# Fitting a Nanobody to the Aromatic Patch and Strand Edge of a Nucleotidyltransferase Domain

A site that sets exposed aromatic rings beside an open strand edge poses a double problem: a binder must cover the nonpolar surface while supplying hydrogen-bond partners for the polar groups nearby. The target here, a polymerase beta nucleotidyltransferase domain-containing protein from the Bacteroidota/Chlorobiota group, presented such a site to a 118-residue nanobody. All structures and binding effects were predicted by computation rather than measured.

Target sequence: MEQIIQKAAQFFRDKPVKRAYLFGSAARGERTAESDVDILVDLDYENGADFFAFIDMQEALTELLQTKVDLVSSNGLSSFIKPQIDQEKQLIYEKI

Starting nanobody: QVQLVESGGGMVQPGGSLRLSCAASGFTVEDYWMSWVRRAPGKGPEWVSTILAHSGSTNYADSVKGRFTISRDNAKNTLYLQMNSLKPEDTALYYCAALGASASDYHWGQGTQVTVSS

The two are predicted to dock like this:
Amino acid sequence: MEQIIQKAAQFFRDKPVKRAYLFGSAARGERTAESDVDILVDLDYENGADFFAFIDMQEALTELLQTKVDLVSSNGLSSFIKPQIDQEKQLIYEKI
Amino acid sequence: QVQLVESGGGMVQPGGSLRLSCAASGFTVEDYWMSWVRRAPGKGPEWVSTILAHSGSTNYADSVKGRFTISRDNAKNTLYLQMNSLKPEDTALYYCAALGASASDYHWGQGTQVTVSS
């Protein structure tokens, strides 16, 4: 898990992402080998985040981490789901 | 099932206007990151404009800023692109694209052709 976090954090350095968080089973310590790695991102829409960039990041992360990555945008979260994710999320990258 | 159907394309002279529509079914456009993407002859896909889920904040490629306006009508579950001051460089097949919260939850329409020529 620590190597996954370090690789993901380095990956996001040159991406249009303001912040990235781990959530879901990996953030709760419940991950299995078949589990997705769930990553939440605050996209940097003013500095290059678009439809293709978002999809490409998920594909690249899946290849980099050698596991299925479910990349989720914070803008896309419904108000119903957001409180659960906010309680469990773990910051893994912040741009600055 | 999810379906996106674009319409409103056609042939128009430089300086003219068109409004594209994208009728969505199987999901609610307000809950999705909706985009217009275009593919010009011999080129790869180019992102044109986005309207964000929920907030409805909009963004545009530099090449279309001030000329194109993205909007949605949540009651009709329809996305629009108003295109003004059209140029020959805007000639392309225009696609409606929808993206849910997950990068895996994406959908494309079949496209509508826009041709700008004298």

Numbering runs sequentially along each chain, not by an antibody scheme. Initially, the nanobody's framework and CDR3 covered target F51 and F52, CDR3 paired with the target backbone at L71 and S73, and CDR1 and CDR2 met target Y45. Each design was made from the best so far, the incumbent, and its edit was carried forward only if predicted binding improved.

## 1. W33→Q

The first edit replaced CDR1's W33, which lay against target L43, Y45, D50, F51 and F54. The predicted outcome was essentially no change in affinity, and tryptophan stayed. Glutamine only grazed target Y45, F51 and N75. The contacts did not explain why so much packing could be shed without cost.

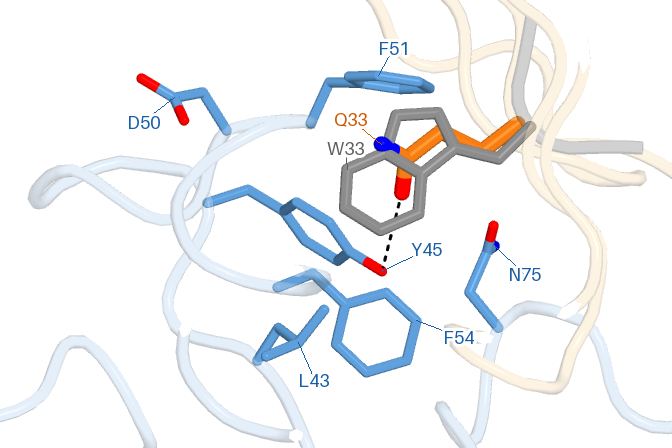
W33→Q, with the old side chain in gray, the new one in orange, and target L43, Y45, D50, F51, F54 and N75 in blue. These views use one predicted model apiece and draw its polar contacts as dashes; the discussion ignores those that don't recur across predictions.

## 2. L52→I

In CDR2, L52 rested on target Y45 and was exchanged for its isomer. As modelled, L52→I was a loss for binding. Isoleucine reached target Y45 and N75, but binder W33 lost its packing with target F51, and binder A53 its backbone hydrogen bond to target N75. The altered shape probably unsettled these neighbours.

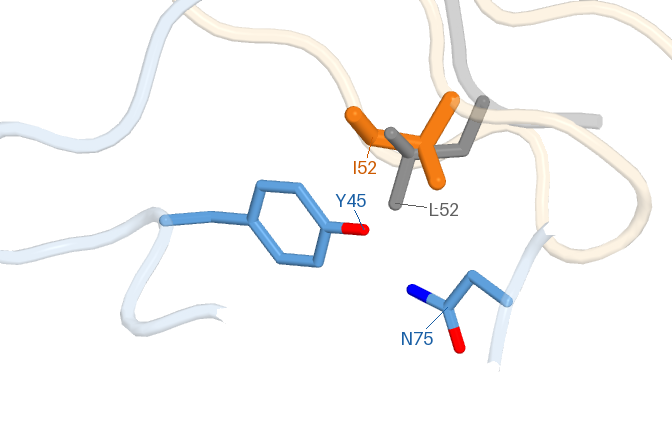
L52→I beside target Y45 and N75.

## 3. S102→Q

CDR3's S102, hydrogen-bonded to target D70, became glutamine. The variant's predicted affinity decreased. Glutamine merely brushed target F54, L71 and V72; the D70 bond disappeared, as did the one between binder S104 and target Q58. Polarity alone apparently could not substitute for a short, well-placed hydroxyl.

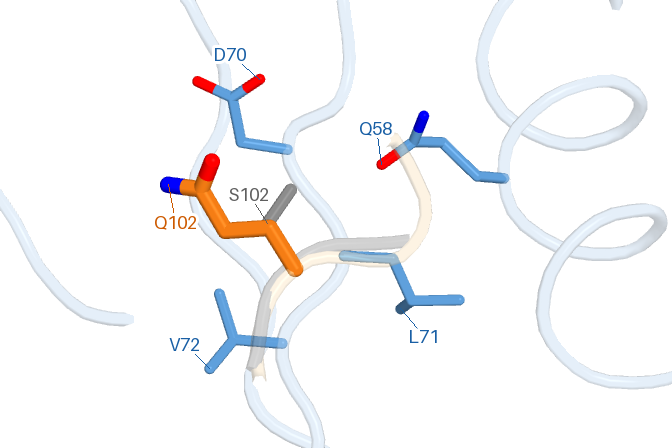
S102→Q with target Q58, D70, L71 and V72.

## 4. S102→Y

Tyrosine next replaced the serine that bonded to target D70. The net result was poorer predicted binding. The ring lay against target D70 and V72 without restoring that bond, and binder S104 again lost its bond to target Q58. This hydroxyl presumably sat too far from the backbone to serve.

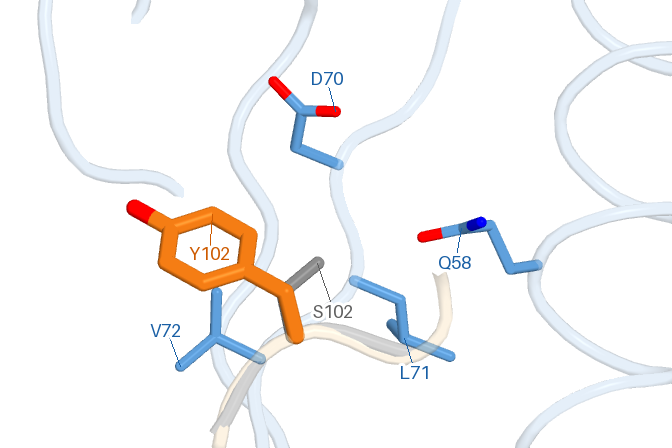
S102→Y with target Q58, D70, L71 and V72.

## 5. A101→F

Phenylalanine replaced CDR3's A101, which shared a backbone hydrogen bond with target S73 and sat against G76. The predicted outcome was a large loss of affinity. No reliable binding geometry emerged, so new contacts could not be assigned. The close approach of the two backbones may have left room for little beyond a methyl group.

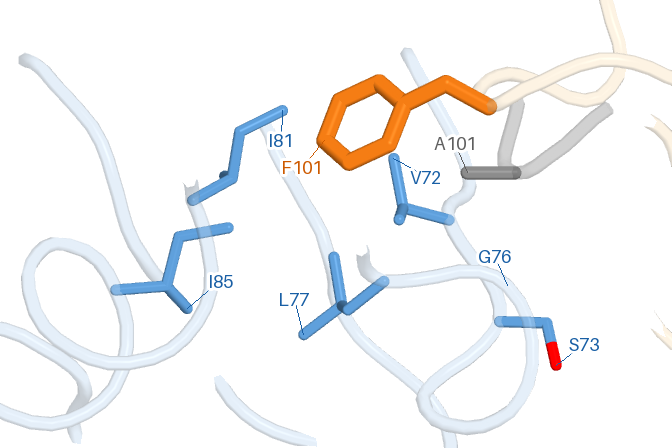
A101→F with target V72, S73, G76, L77, I81 and I85.

## 6. S102→V

This design put valine in place of binder S102, the partner of target D70. By the calculations, the edit was a loss for binding. Valine contacted target V72, but the hydrogen bonds to target D70 and Q58 were gone. A compact side chain seemed insufficient without a hydrogen-bond donor.

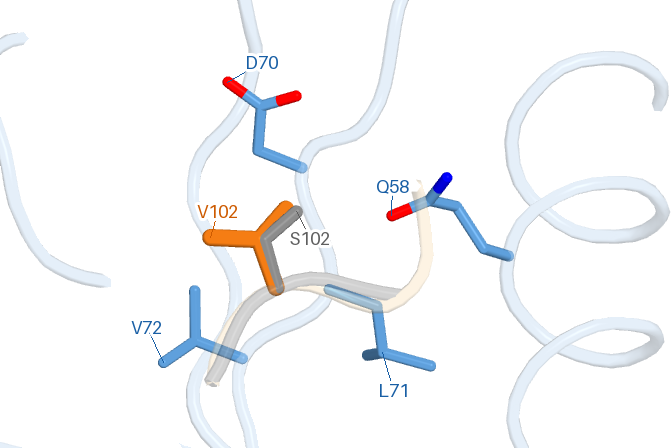
S102→V with target Q58, D70, L71 and V72.

## 7. A101→V

Binder A101, which met target S73 and G76, was changed to valine. The variant's expected affinity decreased sharply. As with phenylalanine, the complex could not be modelled with confidence, suggesting that even modest added bulk interfered with the backbone pairing.

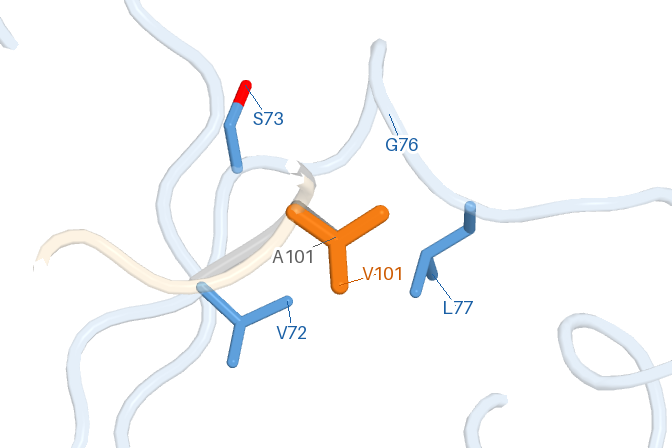
A101→V with target V72, S73, G76 and L77.

## 8. L52→H

Histidine took the place of binder L52 against target Y45. On balance, computed binding was poorer. The ring still met Y45, but binder W33 again lost target F51, and binder A53 its bond to target N75. Touching the tyrosine was apparently not enough without leucine's particular fit.

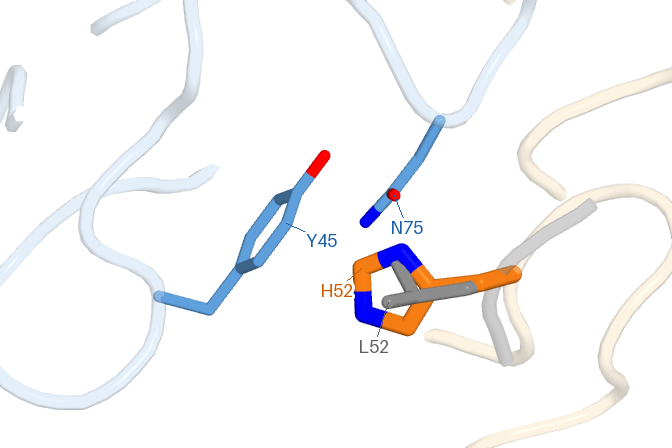
L52→H beside target Y45 and N75.

## 9. A97→V

At the base of CDR3, A97 touched target F51 and was enlarged to valine. The prediction was no appreciable change in affinity, so alanine remained. Valine met the same ring and nothing new, which suggested that the extra carbons were tolerated but added little.

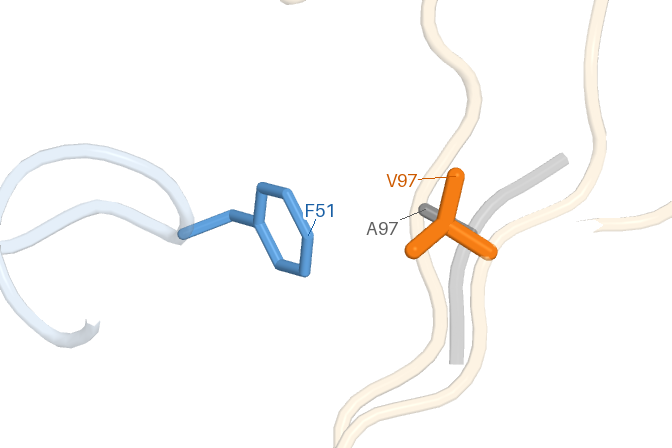
A97→V beside target F51.

## 10. S104→P

Proline replaced CDR3's S104, a hydrogen-bond partner of target Q58. In the model, this was a severe loss for binding, and the nanobody could not be placed reliably. Proline lacks both the hydroxyl and the backbone NH and restricts backbone rotation, so it may have distorted the loop.

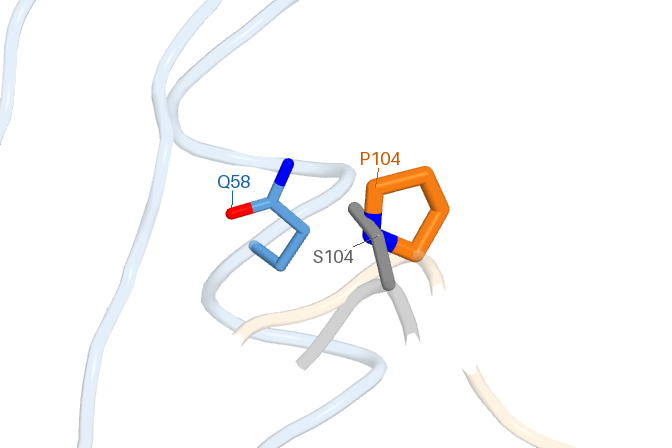
S104→P beside target Q58.

## 11. S102→F

Binder S102, bonded to target D70, was changed to phenylalanine. The variant's predicted affinity fell steeply. The ring leaned on target V72, while the bonds to target D70 and Q58 vanished. Glutamine, tyrosine and valine had forfeited the same bonds, suggesting that serine also helped position the neighbouring stretch of CDR3.

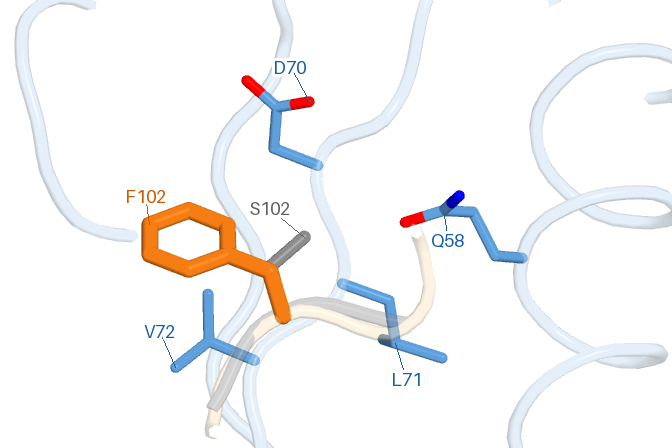
S102→F with target Q58, D70, L71 and V72.

## 12. L99→V

CDR3's L99, nestled against target F51 and F54, was shortened to valine. The net result was improved predicted binding, and this design became the incumbent. Valine touched the same rings, so the contacts offered no direct explanation. A smaller, β-branched residue may have suited the loop's conformation while preserving hydrophobic cover.

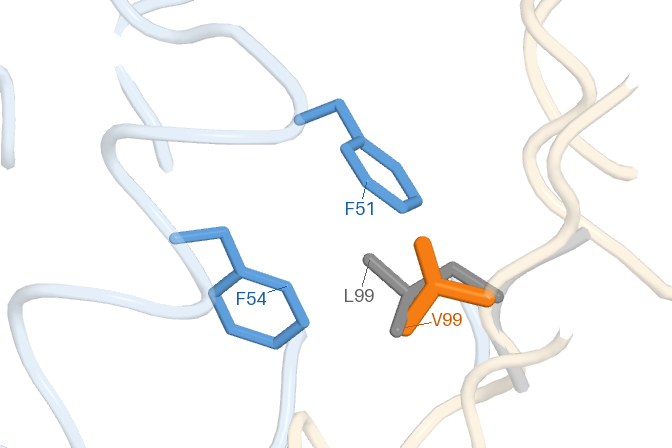
L99→V beside target F51 and F54.

## 13. H54→E

Glutamate replaced CDR2's H54, which had initially bonded to the backbone of target L77 but in the new incumbent only skimmed N75, G76 and L77. The predicted outcome was a loss of affinity. Glutamate kept just a faint contact with target L77. Such sparse contacts explained little, although an unpartnered negative charge may have been costly.

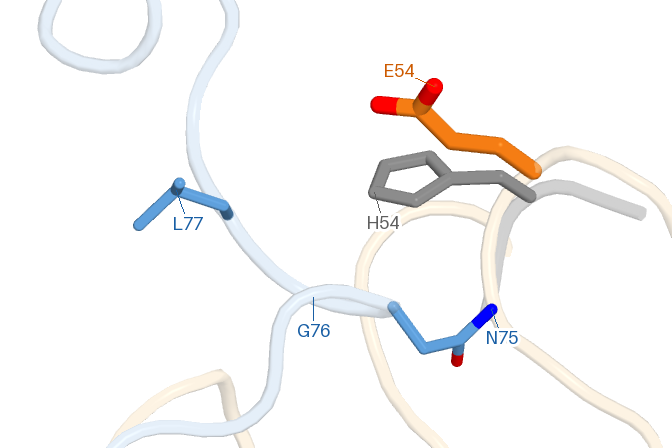
H54→E with target N75, G76 and L77.

## 14. L52→S

Binder L52, still resting on target Y45, was reduced to serine. As computed, the edit was a major loss for binding. Serine no longer reached Y45 and scarcely met target N75. Isoleucine and histidine had at least covered the tyrosine, which plausibly accounted for their milder penalties.

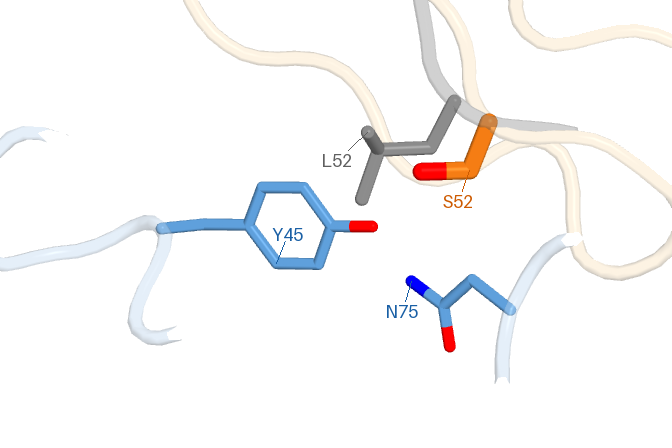
L52→S beside target Y45 and N75.

## 15. W33→Q

Glutamine was again substituted for binder W33, now alongside V99; the tryptophan still contacted target L43, Y45, D50, F51 and F54. The variant's predicted affinity increased, and it became the incumbent. Glutamine made only light contact with target Y45, D50, F51 and N75, which did not account for the gain. Because binder positions 33 and 99 both bordered target F51, L99→V may have changed which residue fitted best nearby.

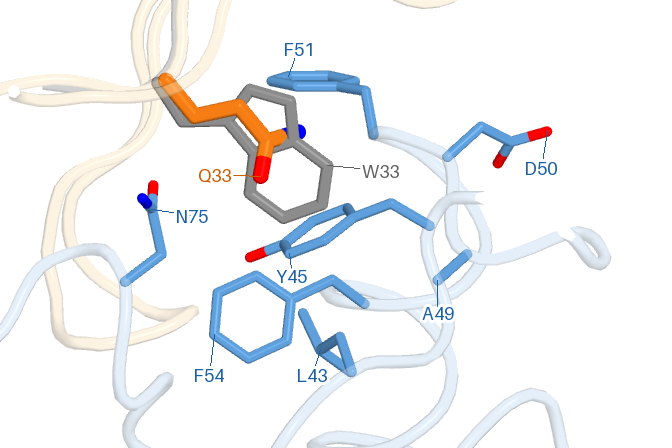
W33→Q with target L43, Y45, A49, D50, F51, F54 and N75.

## 16. S104→T

Threonine replaced binder S104, which was hydrogen-bonded to target Q58. Overall, modelled binding was essentially unaffected, and serine was retained. Threonine rested against Q58 without the bond, so added packing may have offset its loss.

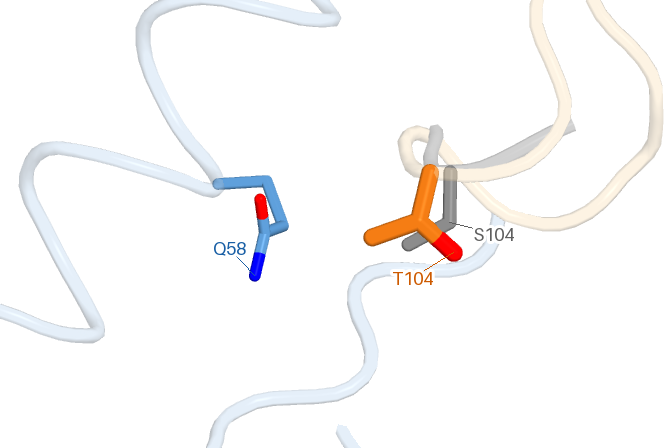
S104→T beside target Q58.

## 17. A53→Q

CDR2's A53, which touched target N75 and bonded to it through the backbone, was extended to glutamine. The predicted outcome was a gain of affinity, and the edit was kept. Glutamine hydrogen-bonded to N75, while binder L52 lost a contact it had acquired with that residue. Amides can both donate and accept hydrogen bonds, which probably made glutamine a good match for the asparagine.

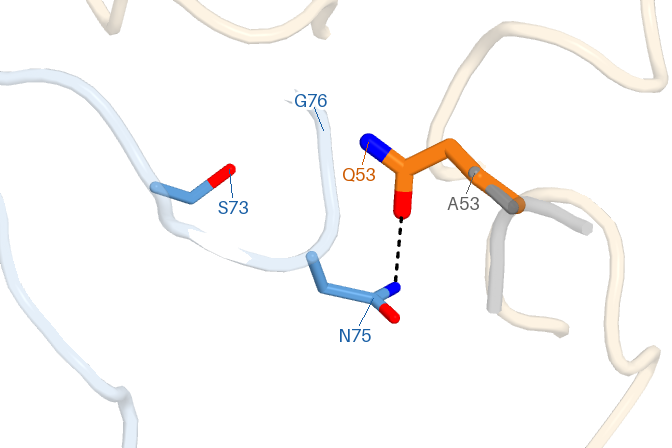
A53→Q with target S73, N75 and G76.

## What the target asked of a binder

The best design combined W33→Q + A53→Q + L99→V. It was predicted to bind far better than the starting nanobody, through a confidently modelled interface.

Final nanobody: QVQLVESGGGMVQPGGSLRLSCAASGFTVEDYQMSWVRRAPGKGPEWVSTILQHSGSTNYADSVKGRFTISRDNAKNTLYLQMNSLKPEDTALYYCAAVGASASDYHWGQGTQVTVSS

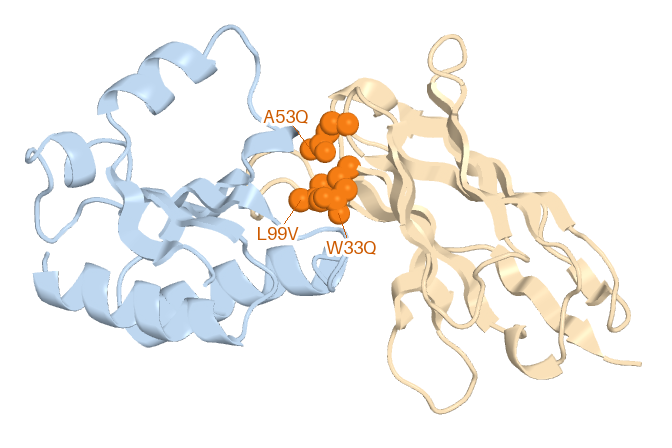
The final complex, with the target in pale blue, the binder in pale orange and the side chains that differ from the start as orange spheres.

The predictions favored hydrophobic cover for the target's aromatic patch. Binder V37, P45, W47 and W108 surrounded target F52, while binder A97, V99, Y106 and W108 met target F51. Of these, only 97 and 99 were varied: the first accepted alanine or valine, and the second preferred valine to leucine. Target Y45 was best served by binder L52, and glutamine surpassed tryptophan at binder position 33 only once V99 was present.

Along the strand edge, the models favored small CDR3 residues, with A101 and A103 pairing with the target backbone, S102 bonding to target D70, and serine or threonine at 104 meeting target Q58. In CDR2, they preferred glutamine at 53, facing target N75, and histidine over glutamate at 54. The changes to avoid in the binder, on these predictions, were added bulk at 101, loss of serine at 102, proline at 104, and a reshaped or polar side chain at 52.